# Side-chain replacements in a minibinder against a PD(D/E)XK endonuclease domain-containing protein

The target was a bacterial PD(D/E)XK endonuclease domain-containing protein.

Target sequence: MPGRIKSGEGTLIGNAGEFYVAAELLKRGIIAALTPRNAPAFDILATNGGKTVRVRVKTKSAEYTDWQWMTKKDGSIFRDLSNNGDFTVLVNLTPETKDLAFYVLPTALLHQWLADDFDAWVKAPPKRDKPHDLKNKKRHLSYPKFTTQLAPYLNNWEILWK

Starting binder sequence: SNPRLDELKAQADEAASRGDFIAASLVGVEIFEEANTASAGDLRDLEGWLERFIPSVTEDSPEAVLLRLQGEAILRWVKKKRRALEQ

This is the structural model for those sequences.
Amino acid sequence: MPGRIKSGEGTLIGNAGEFYVAAELLKRGIIAALTPRNAPAFDILATNGGKTVRVRVKTKSAEYTDWQWMTKKDGSIFRDLSNNGDFTVLVNLTPETKDLAFYVLPTALLHQWLADDFDAWVKAPPKRDKPHDLKNKKRHLSYPKFTTQLAPYLNNWEILWK
Amino acid sequence: SNPRLDELKAQADEAASRGDFIAASLVGVEIFEEANTASAGDLRDLEGWLERFIPSVTEDSPEAVLLRLQGEAILRWVKKKRRALEQ
Repeated sequence: MPGRIKSGEGTLIGNAGEFYVAAELLKRGIIAALTPRNAPAFDILATNGGKTVRVRVKTKSAEYTDWQWMTKKDGSIFRDLSNNGDFTVLVNLTPETKDLAFYVLPTALLHQWLADDFDAWVKAPPKRDKPHDLKNKKRHLSYPKFTTQLAPYLNNWEILWK
Repeated sequence: SNPRLDELKAQADEAASRGDFIAASLVGVEIFEEANTASAGDLRDLEGWLERFIPSVTEDSPEAVLLRLQGEAILRWVKKKRRALEQ
């Protein structure tokens, strides 16, 4: 059976987010296609006819404050990252679909935010007796912390063509 | 006629016939890119093919639903573009 579930990462929430983004693009007249699971650098190929871009999707459910990534063995967050035509859509998946929030970001900008946030955490004094674990592979984008920075990207699909 | 569009239509038909709706939708992106520079006549042919293709995808899977939505979005664009070229 042809499927979209990625081996080892198959969460229903992640799969749902990708489908919602693809459907939202198509609803807006942006021609979109999901990528096969065996080509995992990005999730959606999107085009307006004049420009074609790569779209990555990261989804969280509403009860969590953070979107999360794991660094690769080489320390990178995003495989094959390009500063041109590479975007990430952050999804906050709520039970009421009309309230879904889509934040449309250049992936390079998101990468910079994640790197800066982790670096700031590393440099901050440890809280209590817990030293910072520099080998921590998790990277987080906290919605409460990033609300102001995220605001210009909410449902801003025109960013794909800039 | 447009041989590239004919080839892409055949690829989409083949992928859909084996239930690979992801592959078919990727071909749909190529169809749309080619359609952007197509003649009014080629767009009329593509319109007819889309009107047959979309209802032939009868599965209820999320992949099939997305393929039908993509087809409808392309069809709306093709109709608008063809009408503009024929003014």

All structures and binding outcomes described here were predicted by computation, and none was measured in an assay.

1. Under F32Y, predicted binding was far worse than for the starting design, which remained the reference. Binder F32, on helix 2, lay against target I31, T47, N48 and G49. Tyrosine kept these contacts and added a hydrogen bond to the N48 backbone, while binder S25 settled against target A33. The contacts did not explain the loss, although the hydroxyl may have been costly to bury.

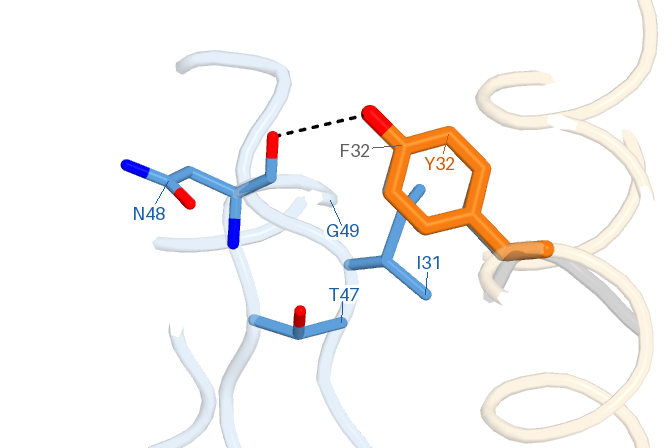
F32Y beside target I31, T47, N48 and G49, with the old side chain in gray, the new one in orange and target residues in blue. The close-ups each come from a single predicted structure, whose polar contacts are dashed; the text counts only contacts that most of the models share.

2. Here N36K sharply lowered predicted binding. Binder N36, on helix 2, had rested against G49 in a target loop, and the lysine variant could not be placed reliably on the target. A long, charged side chain may have been ill suited to so close an approach to the loop backbone.

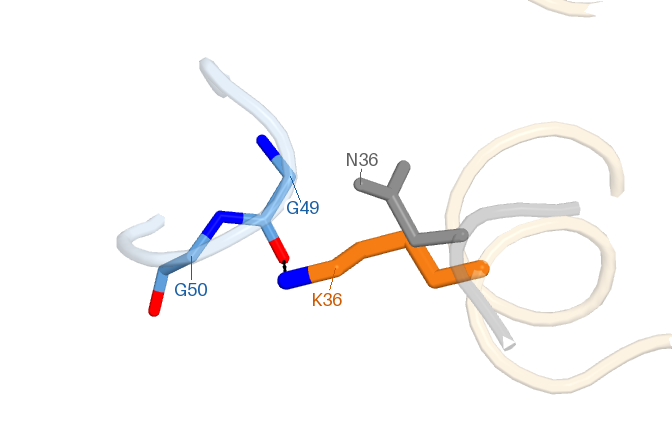
N36K with target G49 and G50.

3. The computed effect of L66A on affinity was strongly detrimental. Binder L66, on helix 4, had fitted into a hydrophobic patch formed by target F19, A22, A23 and L34. The variant gave no dependable binding arrangement, probably because alanine was too small to cover that patch.

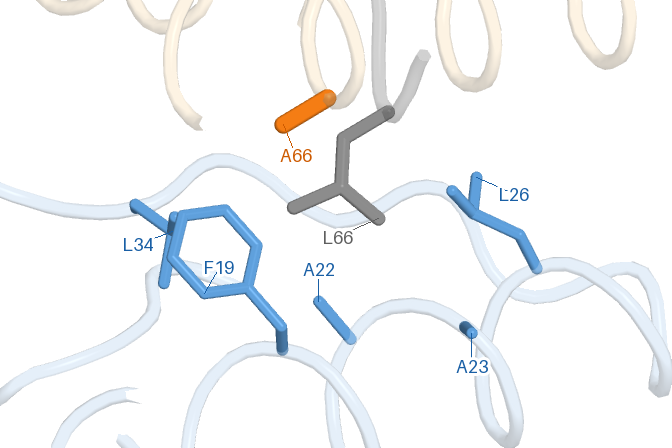
L66A with target F19, A22, A23, L26 and L34.

4. After S25G, the predicted affinity was higher, and this variant became the reference. Binder S25, on helix 2, had only grazed target A33 and L34, and glycine still brushed A33. Glycine usually destabilizes a helix, but removing the serine side chain may have eased crowding against the target strand or avoided burying a polar group.

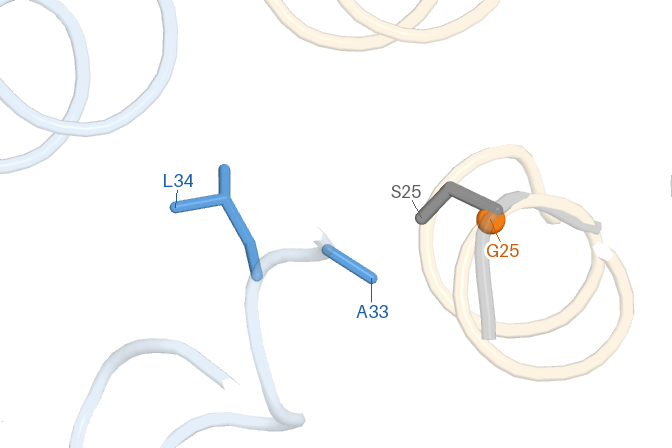
S25G with target A33 and L34.

5. Following Q70Y, modelled binding was greatly reduced. Binder Q70, on helix 4, had lain across target L26 and I31 and formed a hydrogen bond to the backbone of target A32. With tyrosine the placement of the binder was uncertain, which suggested that a rigid ring could not follow the path of the slender glutamine.

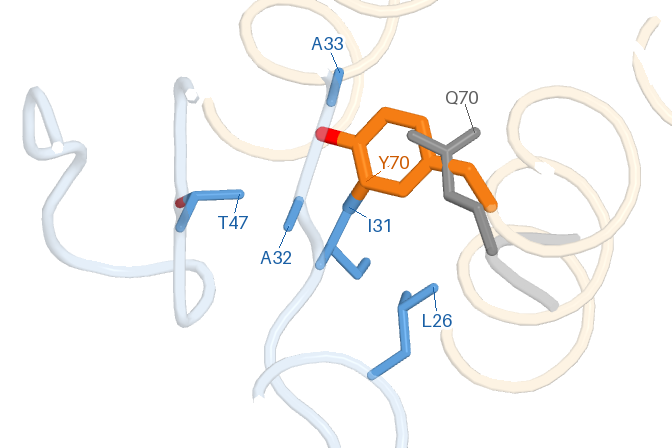
Q70Y with target L26, I31, A32, A33 and T47.

6. The I22V variant was predicted to bind about as tightly as the reference and was not carried forward. Binder I22, on helix 2, had touched target R4, L34, T35 and P36, whereas the shorter valine reached only T35 and P36. The extra reach of isoleucine therefore seemed to contribute little.

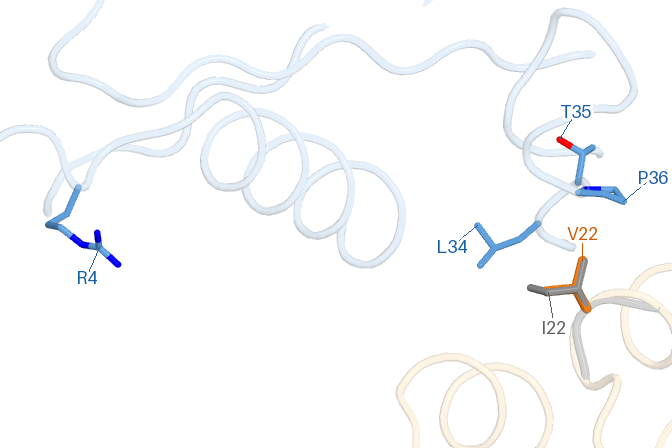
I22V with target R4, L34, T35 and P36.

7. Under Q70V, binding was computed to be much worse, and no trustworthy model of the complex emerged. Valine is short and branches close to the backbone. It probably could not extend to target L26 and I31 as glutamine had, and its side chain had no hydrogen bond to offer target A32.

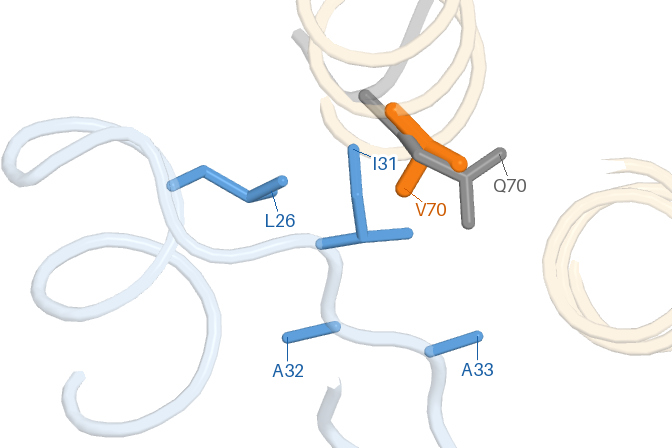
Q70V with target L26, I31, A32 and A33.

8. Here N36H lowered predicted binding by a wide margin. As with lysine, the binder had no well-defined position on the target. The two results together suggested that the space beside target G49 suited the compact asparagine better than a larger side chain, whether flexible or aromatic.

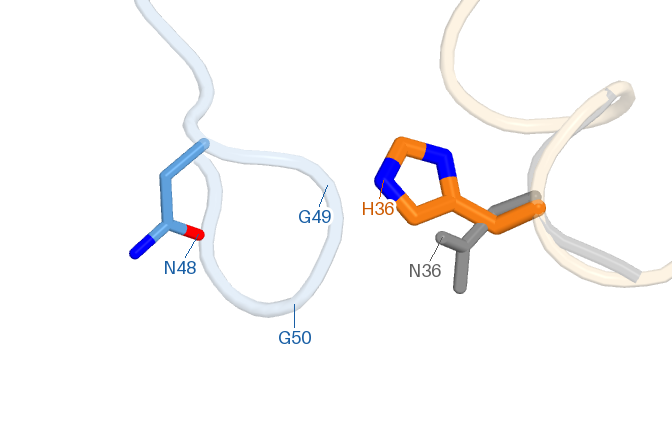
N36H laid onto the pose of the reference, with target N48, G49 and G50.

9. The expected effect of L50I on affinity was detrimental. Binder position 50, on helix 3, made no persistent contact with the target as either leucine or isoleucine, so the interface offered no explanation. The β-branched isoleucine may have disturbed the helix or the binder's internal packing.

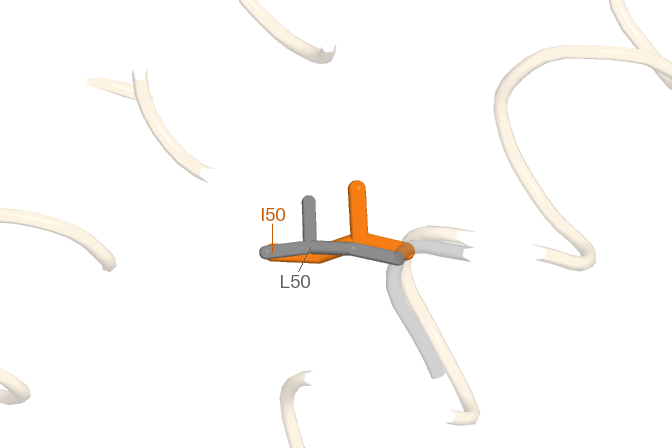
L50I, with no target residue near enough to be drawn.

10. After F32W, the modelled affinity was far lower. Tryptophan met target I31, T47, N48 and G49 as phenylalanine had, but binder L26 parted from target L45, and binder Q70 from target I31. The larger ring may have displaced its neighbors. Taken with F32Y, this pointed to a site closely matched to phenylalanine.

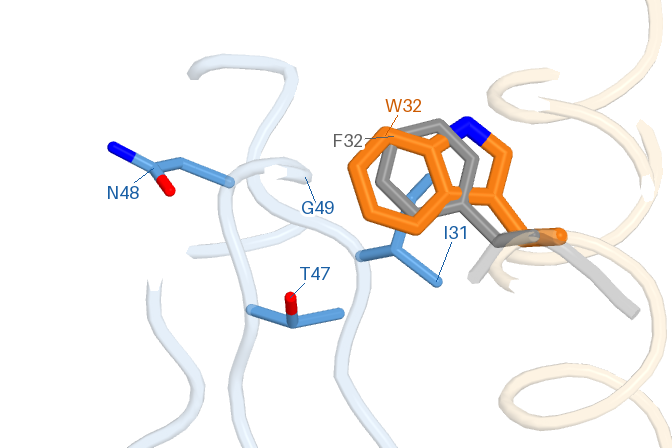
F32W with target I31, T47, N48 and G49.

11. Following V29S, predicted binding was severely reduced. Binder V29, on helix 2, had made a hydrophobic contact with target L45. The variant docked differently, with serine lying against target K145 and hydrogen bonding to the backbone of P144 and K145. A polar group within the nonpolar face of the helix may have made the original arrangement less favorable.

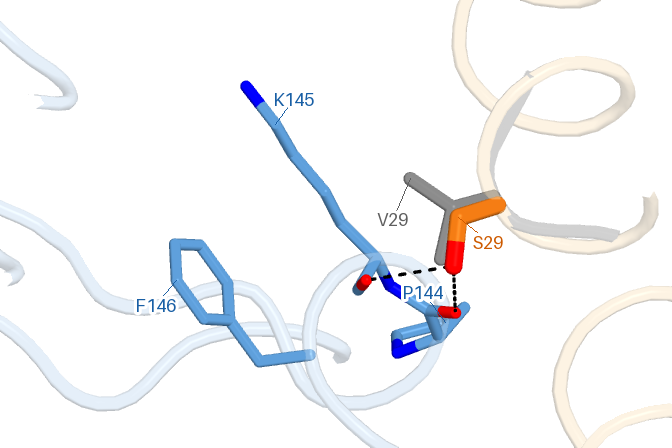
V29S with target P144, K145 and F146, showing the reference binder laid onto the variant's pose.

12. The G25E variant was predicted to be a looser binder than the reference. Where glycine had scarcely met target A33, glutamate pressed against it and formed a hydrogen bond to the backbone of target L34, while binder L26 lost contact with target L45. Since glycine had also outperformed serine, leaving room beside this strand appeared more valuable than adding contacts to it.

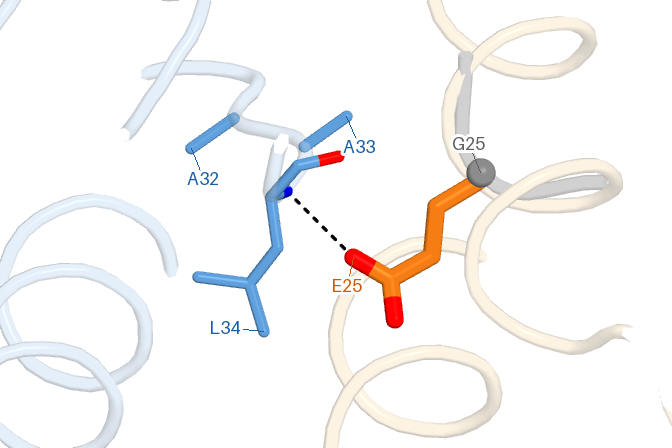
G25E with target A32, A33 and L34.

13. Under R76F, computed binding was worse. Binder R76, on helix 4, had made only glancing contact with target L26. Phenylalanine found no lasting partner on the target, and binder L26 again separated from target L45. The replacement may have put a hydrophobic group at the rim of the interface without burying it.

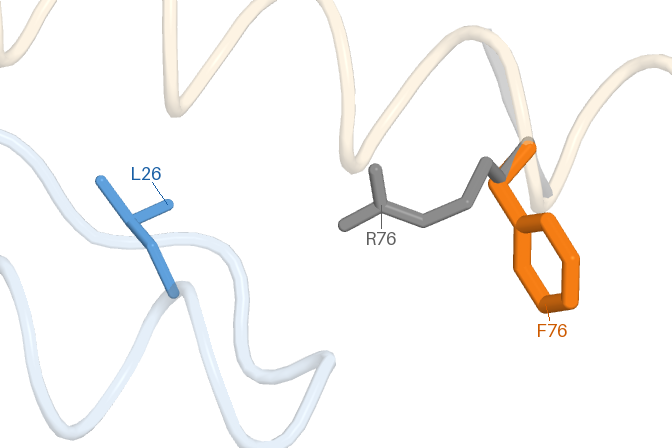
R76F with target L26.

14. Here Q70M kept predicted binding roughly steady, and the reference retained glutamine. Methionine gave up the hydrogen bond to target A32, preserved the contacts with target L26 and I31, and also reached target A33. Set beside tyrosine and valine, it implied that a long, flexible, unbranched shape mattered most, and that nonpolar packing could stand in for the hydrogen bond.

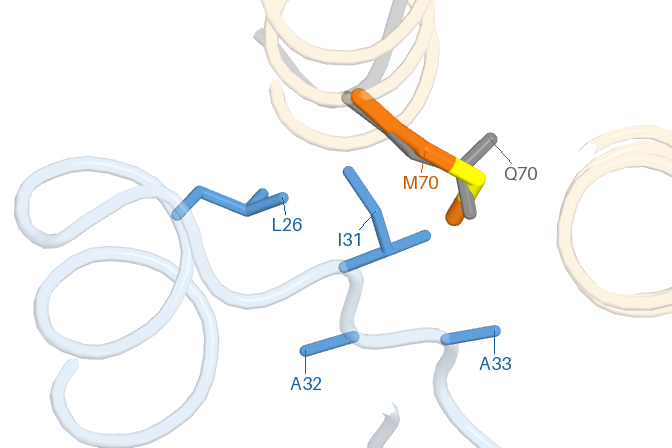
Q70M with target L26, I31, A32 and A33.

15. The predicted effect of E33L on affinity was beneficial, and the variant, now carrying S25G/E33L, became the reference. Binder E33, on helix 2, had formed a hydrogen bond to target T52, whereas leucine lay against target T47 and G49. It probably extended the nonpolar surface of the adjacent binder F32 while avoiding the cost of partly desolvating a charge.

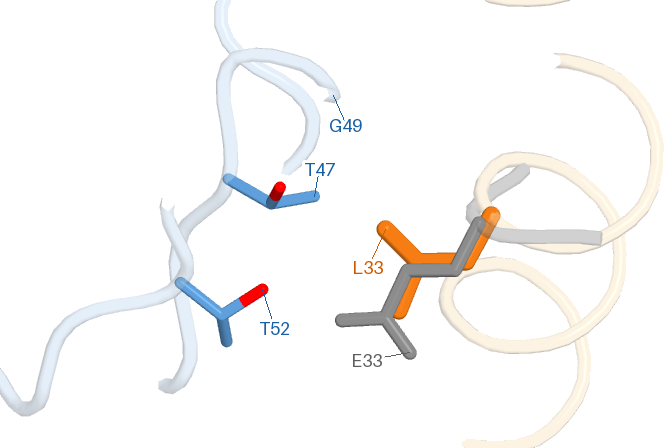
E33L with target T47, G49 and T52.

16. After R76I, the computed affinity was lower than that of the new reference. The arginine's light touch on target L26 was lost, and isoleucine made no consistent contact in its place. So small a change in contacts explained little, but both hydrophobic replacements suggested that this peripheral position preferred a polar or charged side chain.

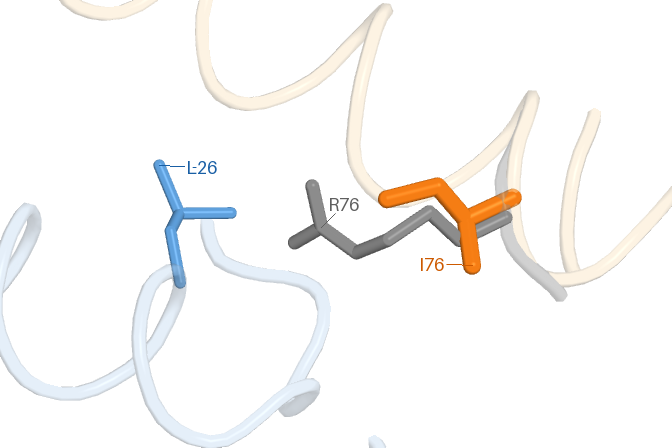
R76I with target L26.

17. Following L66P, binding was predicted to be greatly reduced. Proline still touched target F19 and L34 but no longer reached target A22 and A23. Like alanine, it probably left the hydrophobic patch underfilled, and its constrained backbone may also have distorted helix 4.

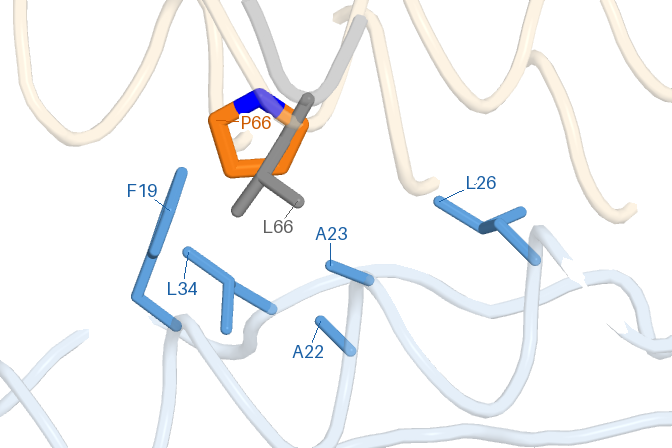
L66P with target F19, A22, A23, L26 and L34.

The best design of the series carried S25G/E33L. It was predicted to bind far better than the starting design, and its interface was modelled with confidence.

Final binder sequence: SNPRLDELKAQADEAASRGDFIAAGLVGVEIFLEANTASAGDLRDLEGWLERFIPSVTEDSPEAVLLRLQGEAILRWVKKKRRALEQ

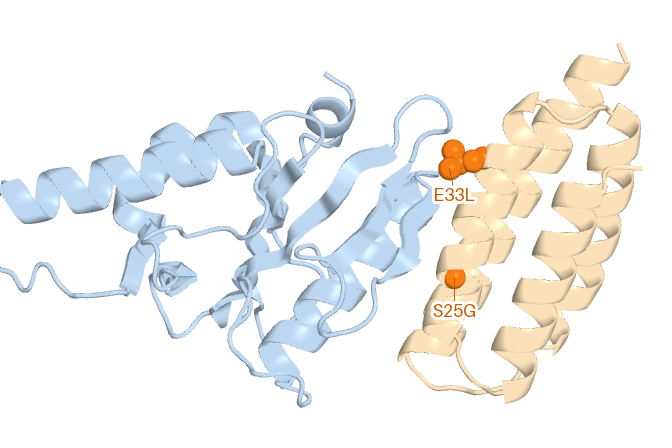
The final complex, with the target in pale blue, the binder in pale orange and the S25G/E33L replacements marked as orange spheres.

The predictions favored a largely nonpolar binding face built from helices 2 and 4. On helix 4, they called for leucine at position 66 to cover target F19, A22, A23 and L34, and for a long, unbranched glutamine or methionine at position 70 to lie across target L26 and I31. Binder P62 and E63 against target F19, and binder I74 against target I31, completed this side but were not varied.

On helix 2, the predictions favored phenylalanine at position 32 and leucine at 33, side by side against target T47 and G49, with glycine at 25 to leave room near target A33. Isoleucine or valine served at position 22 against target T35 and P36, while binder L26, also not varied, covered target A33 and P36. Binder V29, N36, L50 and R76 outperformed the replacements tried, although none was a steady contact in the final model.

The changes to avoid, according to the predictions, were a larger ring at binder position 32, added bulk at 25 or 36, serine at 29, alanine or proline at 66, an aromatic or short branched residue at 70, isoleucine at 50, and hydrophobic residues at 76. Every variant that gained a hydrogen bond was predicted to bind less well, so side chains of the proper size and shape appeared to matter more to this target than additional polar contacts.